An arginine stands out on one helix of this target, a long, charged side chain among mostly nonpolar neighbours. The target is a flavin reductase like domain-containing protein from an unclassified Streptomyces, and its partner here is a helical minibinder of 68 residues. All structures and binding outcomes below are computed, not measured.

Target sequence: MHGDSTSIAVQDHVTPDSFRSAVGTFCTGLTVLSAVGPKGPVGFTCQAFSSLSLDPPRILVCPGRTSTTWPLIRVAGRFCVNVLAEDQTALSRLFARPGGDKYAGVGWSCPPGAPPRLDGACSWFECAIEAEFDAGDHTVVAARVLALDTAEDRKPLLYHRGRYASLSESTDGPV

Starting binder: MEYTLEELEKRFLEIAERKGISEEKIELIKELFEILKKEGQSDEELARKLVRLKDYLVRVLGFDEEDI

Backbone model:
């Protein structure tokens, strides 16, 4: 009698849905990356932003490999990180979609020698790309911060469990 | 032997067509070359941009390094 077990024990594995669900519990801000493109300013919404280093000042972003905008920014080599404010959900949606004239009806300016920046954000980081590493369906991009600016009293746009959110006016007491 | 940017663009678009790269990505390659053709940049800036363009072609679009 030949018993033939061909099963390989498959341990618990991470599915795309379980990964998205778990990562979504980590509340983040949202950004738009903006740069000078071939026919004017380009940009796209990017959730994957983090500080990386104080000295020298560096940040990271993680563009998707299917992005048609990131290649333009990569070749240009310079971009602005626009940290979105709580009233900028429409801007976040606009820059998350492919195609179209994203800058029509959008307030922006372009300081001399710098990438364009979007009006009304919480802060702006002028960045130069230093390195890009393969990381699956995204890359990890390390960038040097050449200049920055911060708007006082702007509250951030938040992203949590796949939904836009805002800071609450909590009644929490002192720690 | 040096190539003009226009000659490089033509060559890279021919390679893209041979590899069956989508029309959307072919238009993207043309846009990347427009960035390289902008006036007022140094030879060093242009060289760095070309390196980044070639890296995109290899790592994302599957070009062979020996072809570019």
């Amino acid at each position: 009698m030949h018993g033939d077990s061909t099963s390989i024990a498959v341990q618990d594995h991470v599915t795309p849905d379980s990964f998205r669900s778990a990562v979504g519990t980590f509340c983040t801000g949202l950004t738009v990356l903006s740069a000078v493109g071939p026919k004017g300013p380009v940009g796209f919404t990017c959730q994957a932003f983090s500080s990386l280093s104080l000295d020298p000042p560096r940040i990271l972003v993680c563009p998707g490999r299917t992005s048609t905008t990131w290649p333009l920014i990569r070749v240009a080599g310079r971009f602005c990180v626009n940290v979105l404010a709580e009233d900028q959900t429409a801007l976040s949606r606009l820059f998350a979609r492919p195609g179209g004239d994203k800058y029509a009806g959008v307030g922006w300016s372009c300081p001399p020698g710098a990438p364009p920046r979007l009006d009304g954000a919480c802060s702006w980081f002028e960045c130069a790309i230093e390195a890009e590493f393969d990381a699956g369906d995204h890359t990890v991009v390390a960038a040097r911060v050449l200049a920055l600016d911060t708007a006082e009293d702007r509250k951030p746009l938040l992203y949590h469990r796949g939904r836009y959110a805002s800071l609450s006016e909590s009644t929490d007491g002192p720690v | 032997m040096e190539y003009t940017l226009e000659e490089l663009e033509k060559r890279f678009l021919e390679i893209a067509e041979r590899k069956g790269i989508s029309e959307e990505k072919i238009e993207l390659i043309k846009e990347l070359f427009e960035i390289l053709k902008k006036e007022g940049q140094s030879d060093e800036e242009l060289a760095r941009k070309l390196v980044r363009l070639k890296d995109y072609l290899v790592r994302v679009l599957g070009f062979d390094e020996e072809d570019i």

That arginine is the target's Arg74. It shares its helix with Pro71, Leu72, Val75 and Ala76, and nearby lie a loop carrying Gly37, Pro38 and Lys39 and a strand carrying Asp134. The binder meets this surface with its second and third helices. Every replacement is made in the binder, and each variant is compared with the template, the best design up to that point.

## The binder's tail

Q: If I68V were the only difference from the template, would predicted binding remain the same?

A: Yes, it would stay about the same. The binder's last residue has no lasting contact with the target as either isoleucine or valine, so the missing carbon has little to affect. The template is unchanged.

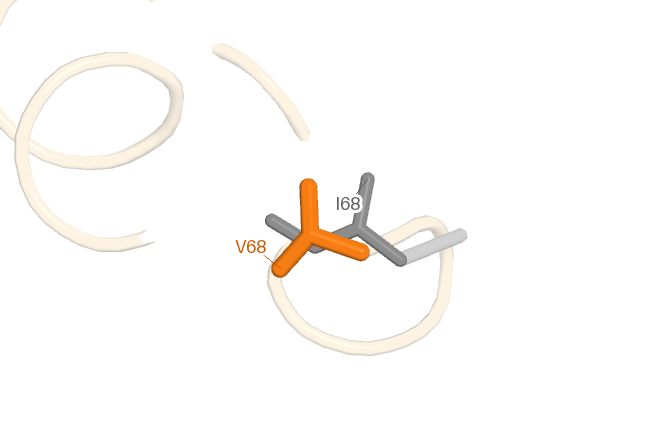
I68V, with no target residue near enough to draw; close-ups show the old side chain in gray, the new one in orange and target residues in blue. Here and below, any dashes link polar atoms that lie close in one sampled model; only those that persist from model to model count as bonds in the text.

## Across two helices

Q: Is the variant with L28E, I35V, K49R and L53F predicted to be better, worse or tied?

A: Far worse, with no reliable binding position. In the template, the binder's Leu28 rests on the target's Thr68, Pro71 and Leu72, and its Ile35 on Pro38, Leu72 and Val75. The binder's Lys49 and, marginally, Leu53 also reach the target's Val75. A charge at 28 and a shorter side chain at 35 could both spoil this nonpolar fit, but the four replacements cannot be judged separately.

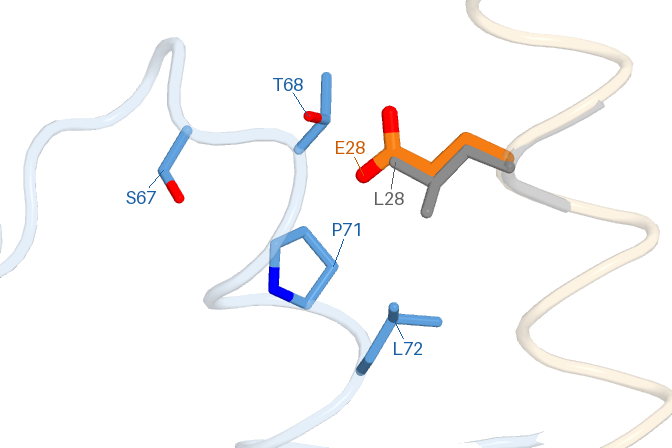
L28E laid onto the template's pose, beside the target's Ser67, Thr68, Pro71 and Leu72.

## Two arginines and a serine

Q: Are E7D, I35S, R52K and R59K together positive, negative or null for predicted affinity?

A: Strongly negative, and the binder can no longer be placed with confidence. Its Glu7 is off the interface, but serine at 35 gives up most of a nonpolar side chain. The binder's Arg52 lies against the target's Arg74 and Val75, while its Arg59 forms a salt bridge with Asp134 and hydrogen bonds to the target's backbone. Lysine keeps the charge with less reach and fewer hydrogen-bond donors, so several losses may add up.

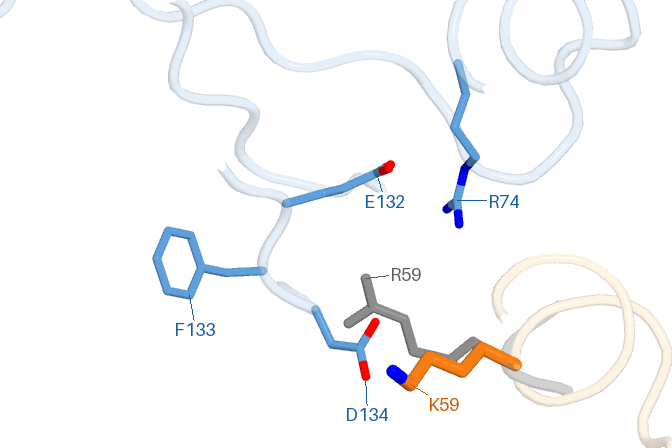
R59K laid onto the template's pose, near the target's Arg74, Glu132, Phe133 and Asp134.

## Both ends of the second helix

Q: Is the pair E24N and K38R likely to harm binding?

A: No, it is predicted to be neutral. The binder's Asn24 loses the contact Glu24 makes with the target's Thr68. Its Arg38 trades the lysine's contact with the target's Pro38 for one with Val36 and a hydrogen bond to the Gly37 backbone. The binder's Glu34 and Ile35 also pick up the target's Pro38 and Ala76, respectively. Gains and losses appear to balance, and the template stays.

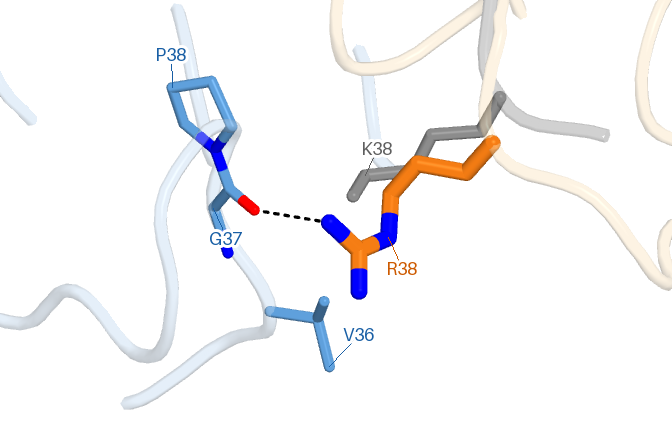
K38R beside the target's Val36, Gly37 and Pro38.

## A ring in the first helix

Q: Suppose the template acquires F12Y. Which way would predicted binding move?

A: Probably nowhere. Tyrosine adds a hydroxyl to the ring, but neither residue at the binder's position 12 keeps any contact with the target. The replacement is not carried forward.

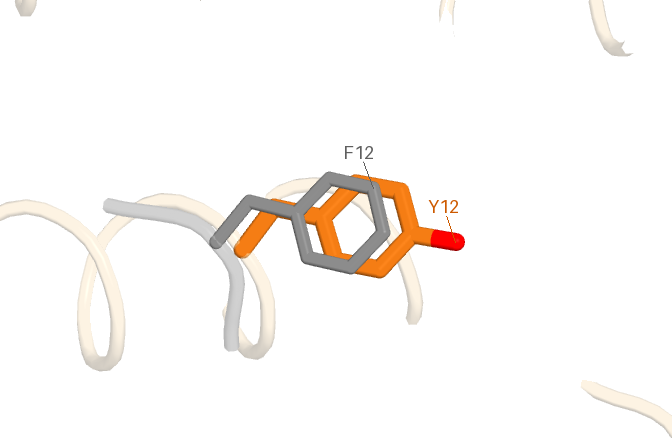
F12Y, with no target residue close enough to be shown.

## Facing the target's loop

Q: If E34N and K38F were the only differences, would predicted binding remain the same?

A: Yes, roughly. The binder's position 34 only grazes the target's Pro38, before and after. The binder's Phe38 keeps the lysine's contact with that proline and adds Val36, while its Ile35 gains the target's Ala76. With lysine, arginine and phenylalanine all tolerated at 38, this edge seems undemanding. The template stays.

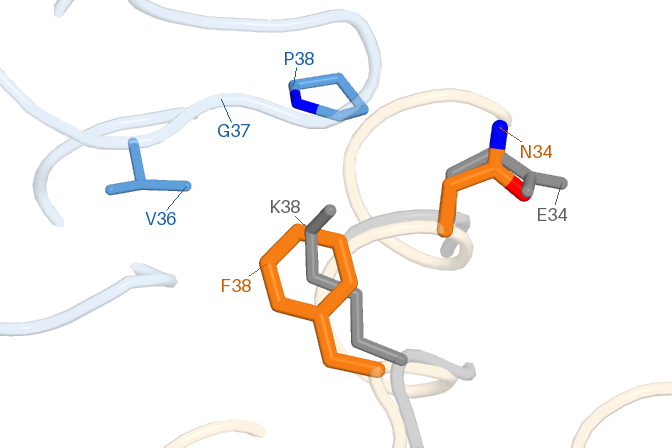
K38F and E34N next to the target's Val36, Gly37 and Pro38.

## Methionine at 32

Q: Which tag does the prediction give the L32M variant: better, worse or tie?

A: Better. The binder's Leu32 touches the target's Pro71, Leu72 and Val75, and Met32 keeps only Pro71 and Val75. Meanwhile the binder's Glu34 settles against the target's Pro38, and its Ile35 reaches Gly37. A flexible, unbranched side chain may let the helix seat a little differently, though the contacts do not clearly explain the gain. L32M enters the template.

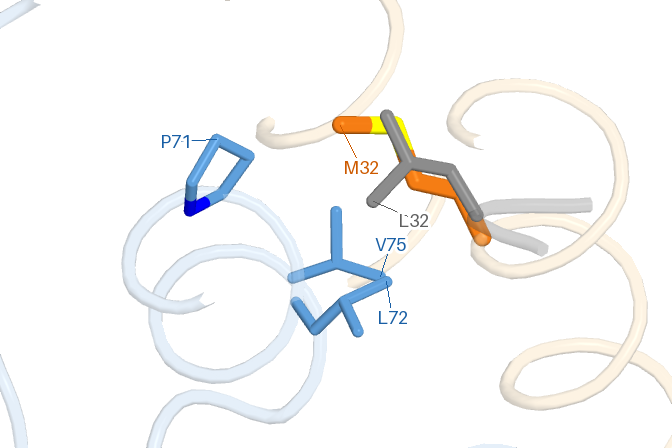
L32M against the target's Pro71, Leu72 and Val75.

## Glutamine, glutamate and two others

Q: How do E31Y, M32Q, K38M and R52E rate for predicted affinity: positive, negative or null?

A: Heavily negative; no dependable complex emerges. Glutamine puts a polar amide where the binder's Met32 meets the target's Pro71 and Val75. Glutamate reverses the charge of the binder's Arg52, which hydrogen bonds to the backbone of the target's Arg74 and Val75. The replacements at 31 and 38 both face the target's loop, and methionine lacks the lysine's hydrogen-bonding tip. Any of these could contribute.

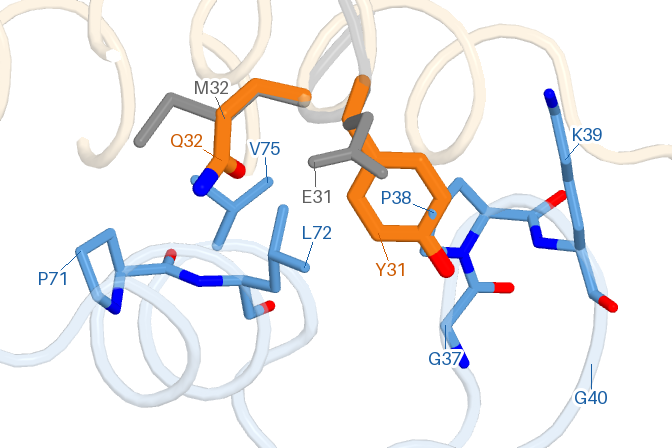
E31Y and M32Q laid onto the template's pose, near the target's Pro38, Lys39, Pro71, Leu72 and Val75.

## Alanine at 34

Q: Is E34A likely to be harmful to binding?

A: No, the predicted effect is about nil. The binder's Ala34 touches the target's Pro38 just as Glu34 does, suggesting that the contact needs only the base of the side chain. The template keeps glutamate.

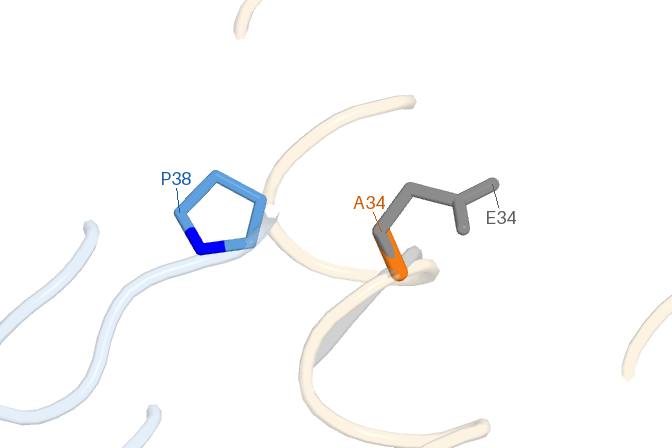
E34A beside the target's Pro38.

## Proline and three companions

Q: If the template takes on L28P, E31Y, R52Q and Y56H, where would predicted binding go?

A: Sharply downward, with the binder's placement left uncertain. Proline lacks the backbone NH that a helix relies on, and here it displaces the binder's Leu28 from the target's Pro71 and Leu72. The other replacements alter the residues facing the target's Pro38, the Arg74 and Val75 backbone, and Pro71. A distorted helix is a plausible cause, but an untested one.

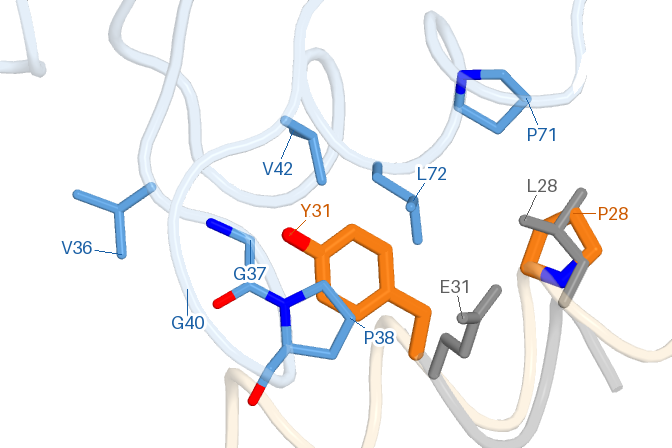
E31Y and L28P laid onto the template's pose, with the target's Val36, Pro38, Pro71 and Leu72.

## Valine at 28

Q: With L28V as the only difference, would predicted binding remain the same?

A: Yes, more or less. The binder's Val28 holds on to the target's Pro71 and exchanges Leu72 for Thr68. A smaller nonpolar side chain seems to serve as well here, and the template retains leucine.

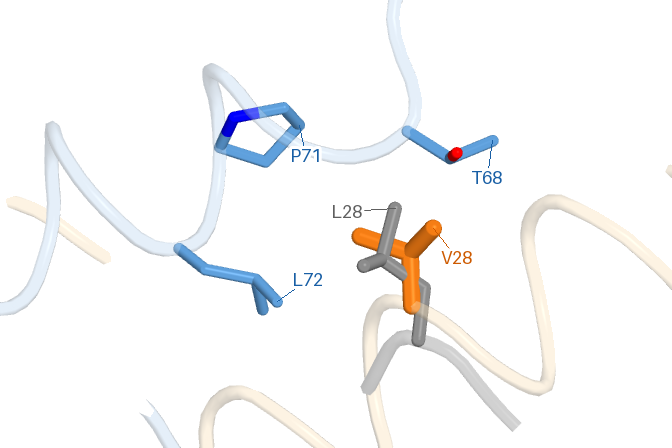
L28V near the target's Thr68, Pro71 and Leu72.

## Charges at 35 and 56

Q: Better, worse or tie: what is predicted for L28Y, E31V, I35K and Y56E together?

A: Much worse, with no trustworthy binding position. The binder's Ile35 spans the target's Gly37, Pro38, Leu72, Val75 and Ala76, an awkward setting for a charged lysine. Glutamate likewise replaces the binder's ring on the target's Pro71. Burying charges probably costs something, although the larger residue at 28 and the valine at 31 may share the blame.

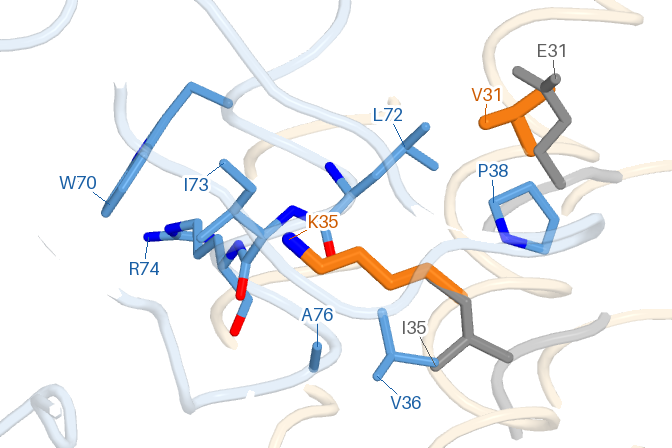
I35K and E31V laid onto the template's pose, among target residues including Val36, Pro38, Leu72 and Ala76.

## Neighbours at 35 and 36

Q: Are I35V and L36Q positive, negative or null for predicted affinity?

A: Very negative, and the complex becomes uncertain. Valine shortens the binder's Ile35, which bridges the target's loop and helix. The binder's Leu36 only brushes the target's Val75, but may support the binder's own core, a job glutamine would do poorly. Both variants with Val35 fare badly, yet neither tests it alone.

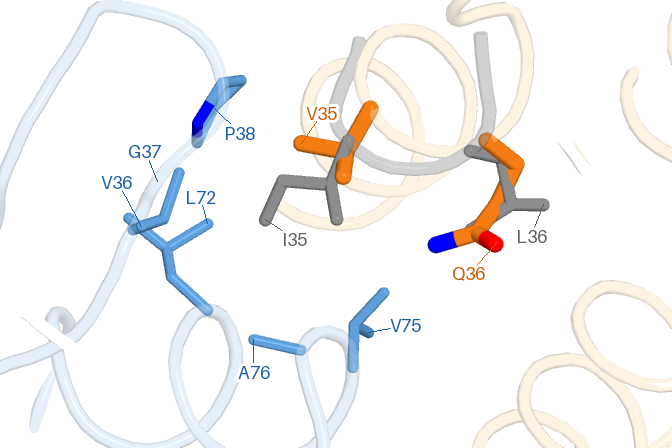
I35V and L36Q near the target's Pro38, Leu72, Val75 and Ala76.

## Same charges, different lengths

Q: Are E31D and K49R likely to harm binding?

A: No, they are predicted to help. The binder's Asp31 stays against the target's Pro38. Its Arg49 lies on the target's Val75 and Ala76 as the lysine does, and adds a hydrogen bond to the Ala76 backbone. Carbonyls at the end of a helix are natural partners for arginine, which may explain the gain, though Asp31 could contribute too. The binder's Arg59 loses its salt bridge to the target's Asp134, but the pair still wins and joins the template.

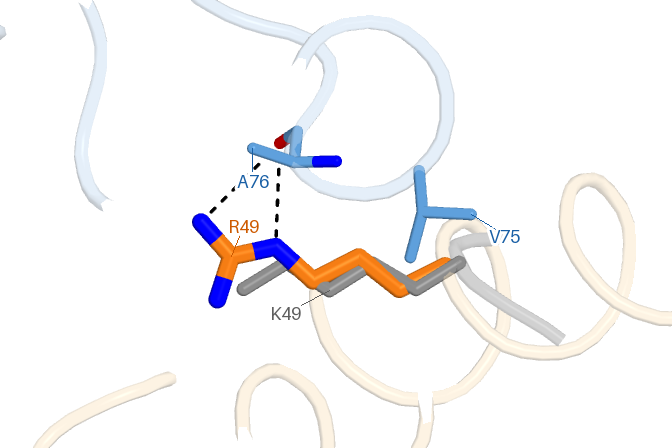
K49R beside the target's Val75 and Ala76.

## Tryptophan and two threonines

Q: Imagine the template with E24V, M32T, R49W and D55T. Which way would predicted binding move?

A: Steeply down, with no convincing placement of the binder. Its Glu24 hardly meets the target, but Thr32 is short and polar for the patch at the target's Pro71 and Val75. Tryptophan removes the arginine that bonds to the target's Ala76, and Thr55 lacks the charge that pairs the binder's Asp55 with the target's Arg74. Their separate costs are unknown.

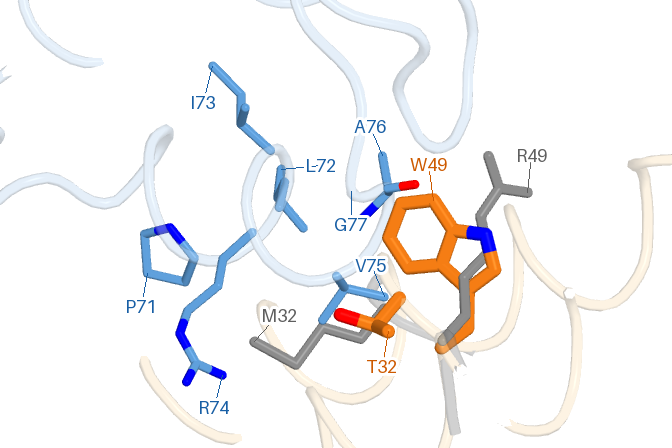
R49W and M32T laid onto the template's pose, along the target's Pro71 to Gly77.

## Moving a tyrosine

Q: If E24H, D31L, R52Y and Y56A were the only differences, would predicted binding remain the same?

A: No, it would fall a long way, and the binder shifts on the target. Its Tyr52 leans on the target's Arg74, giving up the arginine's packing and hydrogen bond at Val75. The binder's Leu31 and Ala56 still touch the target's Pro38 and Pro71, while His24 has no stable contact. The binder's Arg49 gains a bond to the target's Val75 backbone, but its Leu28, Ile35 and Lys38 each lose an interaction. The damage appears to be spread across the interface.

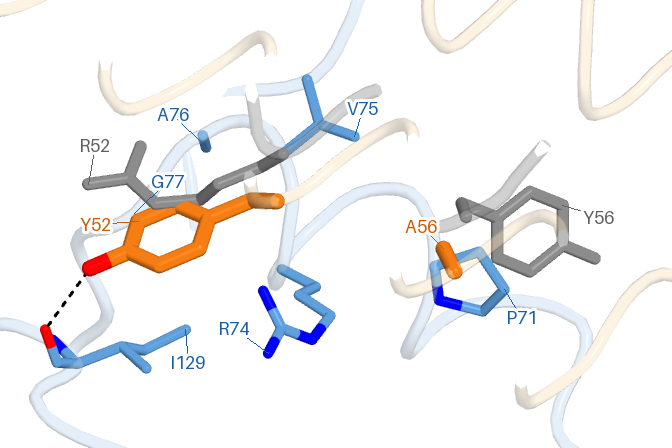
R52Y and Y56A near the target's Pro71, Arg74, Val75 and Ala76.

## On and off the interface

Q: Does the prediction tag K25D, M32L, Y56H and L61M together as better, worse or a tie?

A: Better. The binder's positions 25 and 61 stay clear of the target. Its restored Leu32 touches the target's Leu72 and Val75, and His56 takes over on Pro71. The binder's Ile35 loses the target's Gly37, while Arg52 and Asp55 now press against the target's Arg74. Perhaps the smaller ring permits this closer fit, but no single replacement can be credited. Since methionine wins at 32 earlier, the preference there may depend on its surroundings. All four are kept.

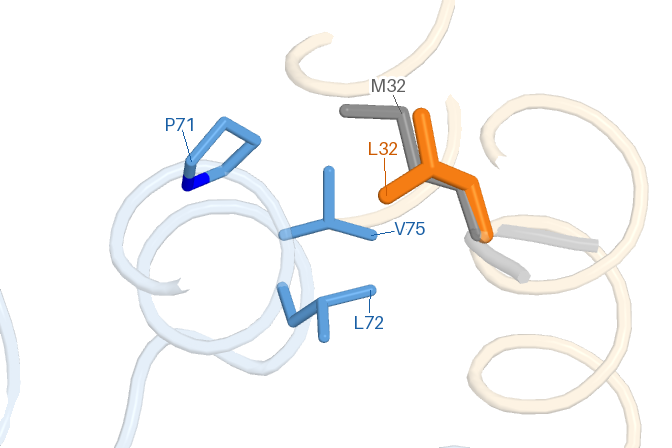
M32L against the target's Pro71, Leu72 and Val75.

## What this target wants

That last variant is the best overall, with a confidently modelled interface and far better predicted binding than the start. It carries K25D, E31D, K49R, Y56H and L61M, with position 32 back at leucine.

Final binder: MEYTLEELEKRFLEIAERKGISEEDIELIKDLFEILKKEGQSDEELARRLVRLKDHLVRVMGFDEEDI

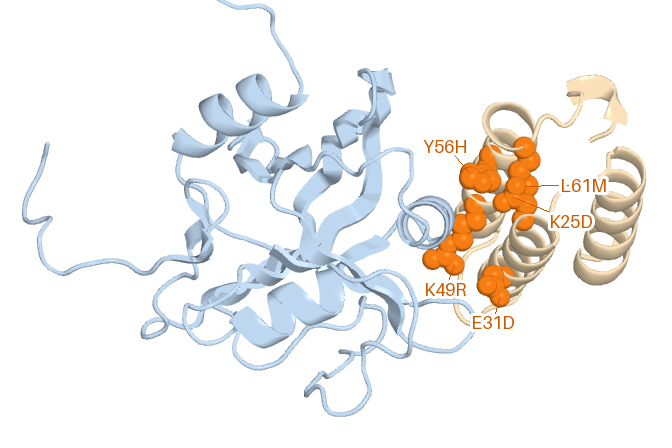
The final complex, with the target in pale blue, the binder in pale orange and side chains that differ from the start as orange spheres.

The predictions favor a nonpolar stripe on the binder, laid over the target's Pro71, Leu72 and Val75: leucine or valine at 28, leucine or methionine at 32, and isoleucine at 35, which also reaches the target's Pro38. A ring at the binder's position 56 covers the target's Pro71.

Around that stripe, they favor well-placed polar partners. The binder's Arg49 and Arg52 hydrogen bond at the end of the target's helix, and its Asp55 pairs with the target's Arg74. In the final model, the binder's Asp31 also pairs with the target's Lys39, and its Arg59 again with Asp134. The binder's positions 12, 34, 38 and 68 tolerate the replacements seen in the tied variants.

The predictions argue against charged or polar residues in the stripe, proline in the second helix, and replacing the binder's Ile35 or Arg52. All of these warnings come from variants with several replacements, so they are patterns rather than verdicts on single residues.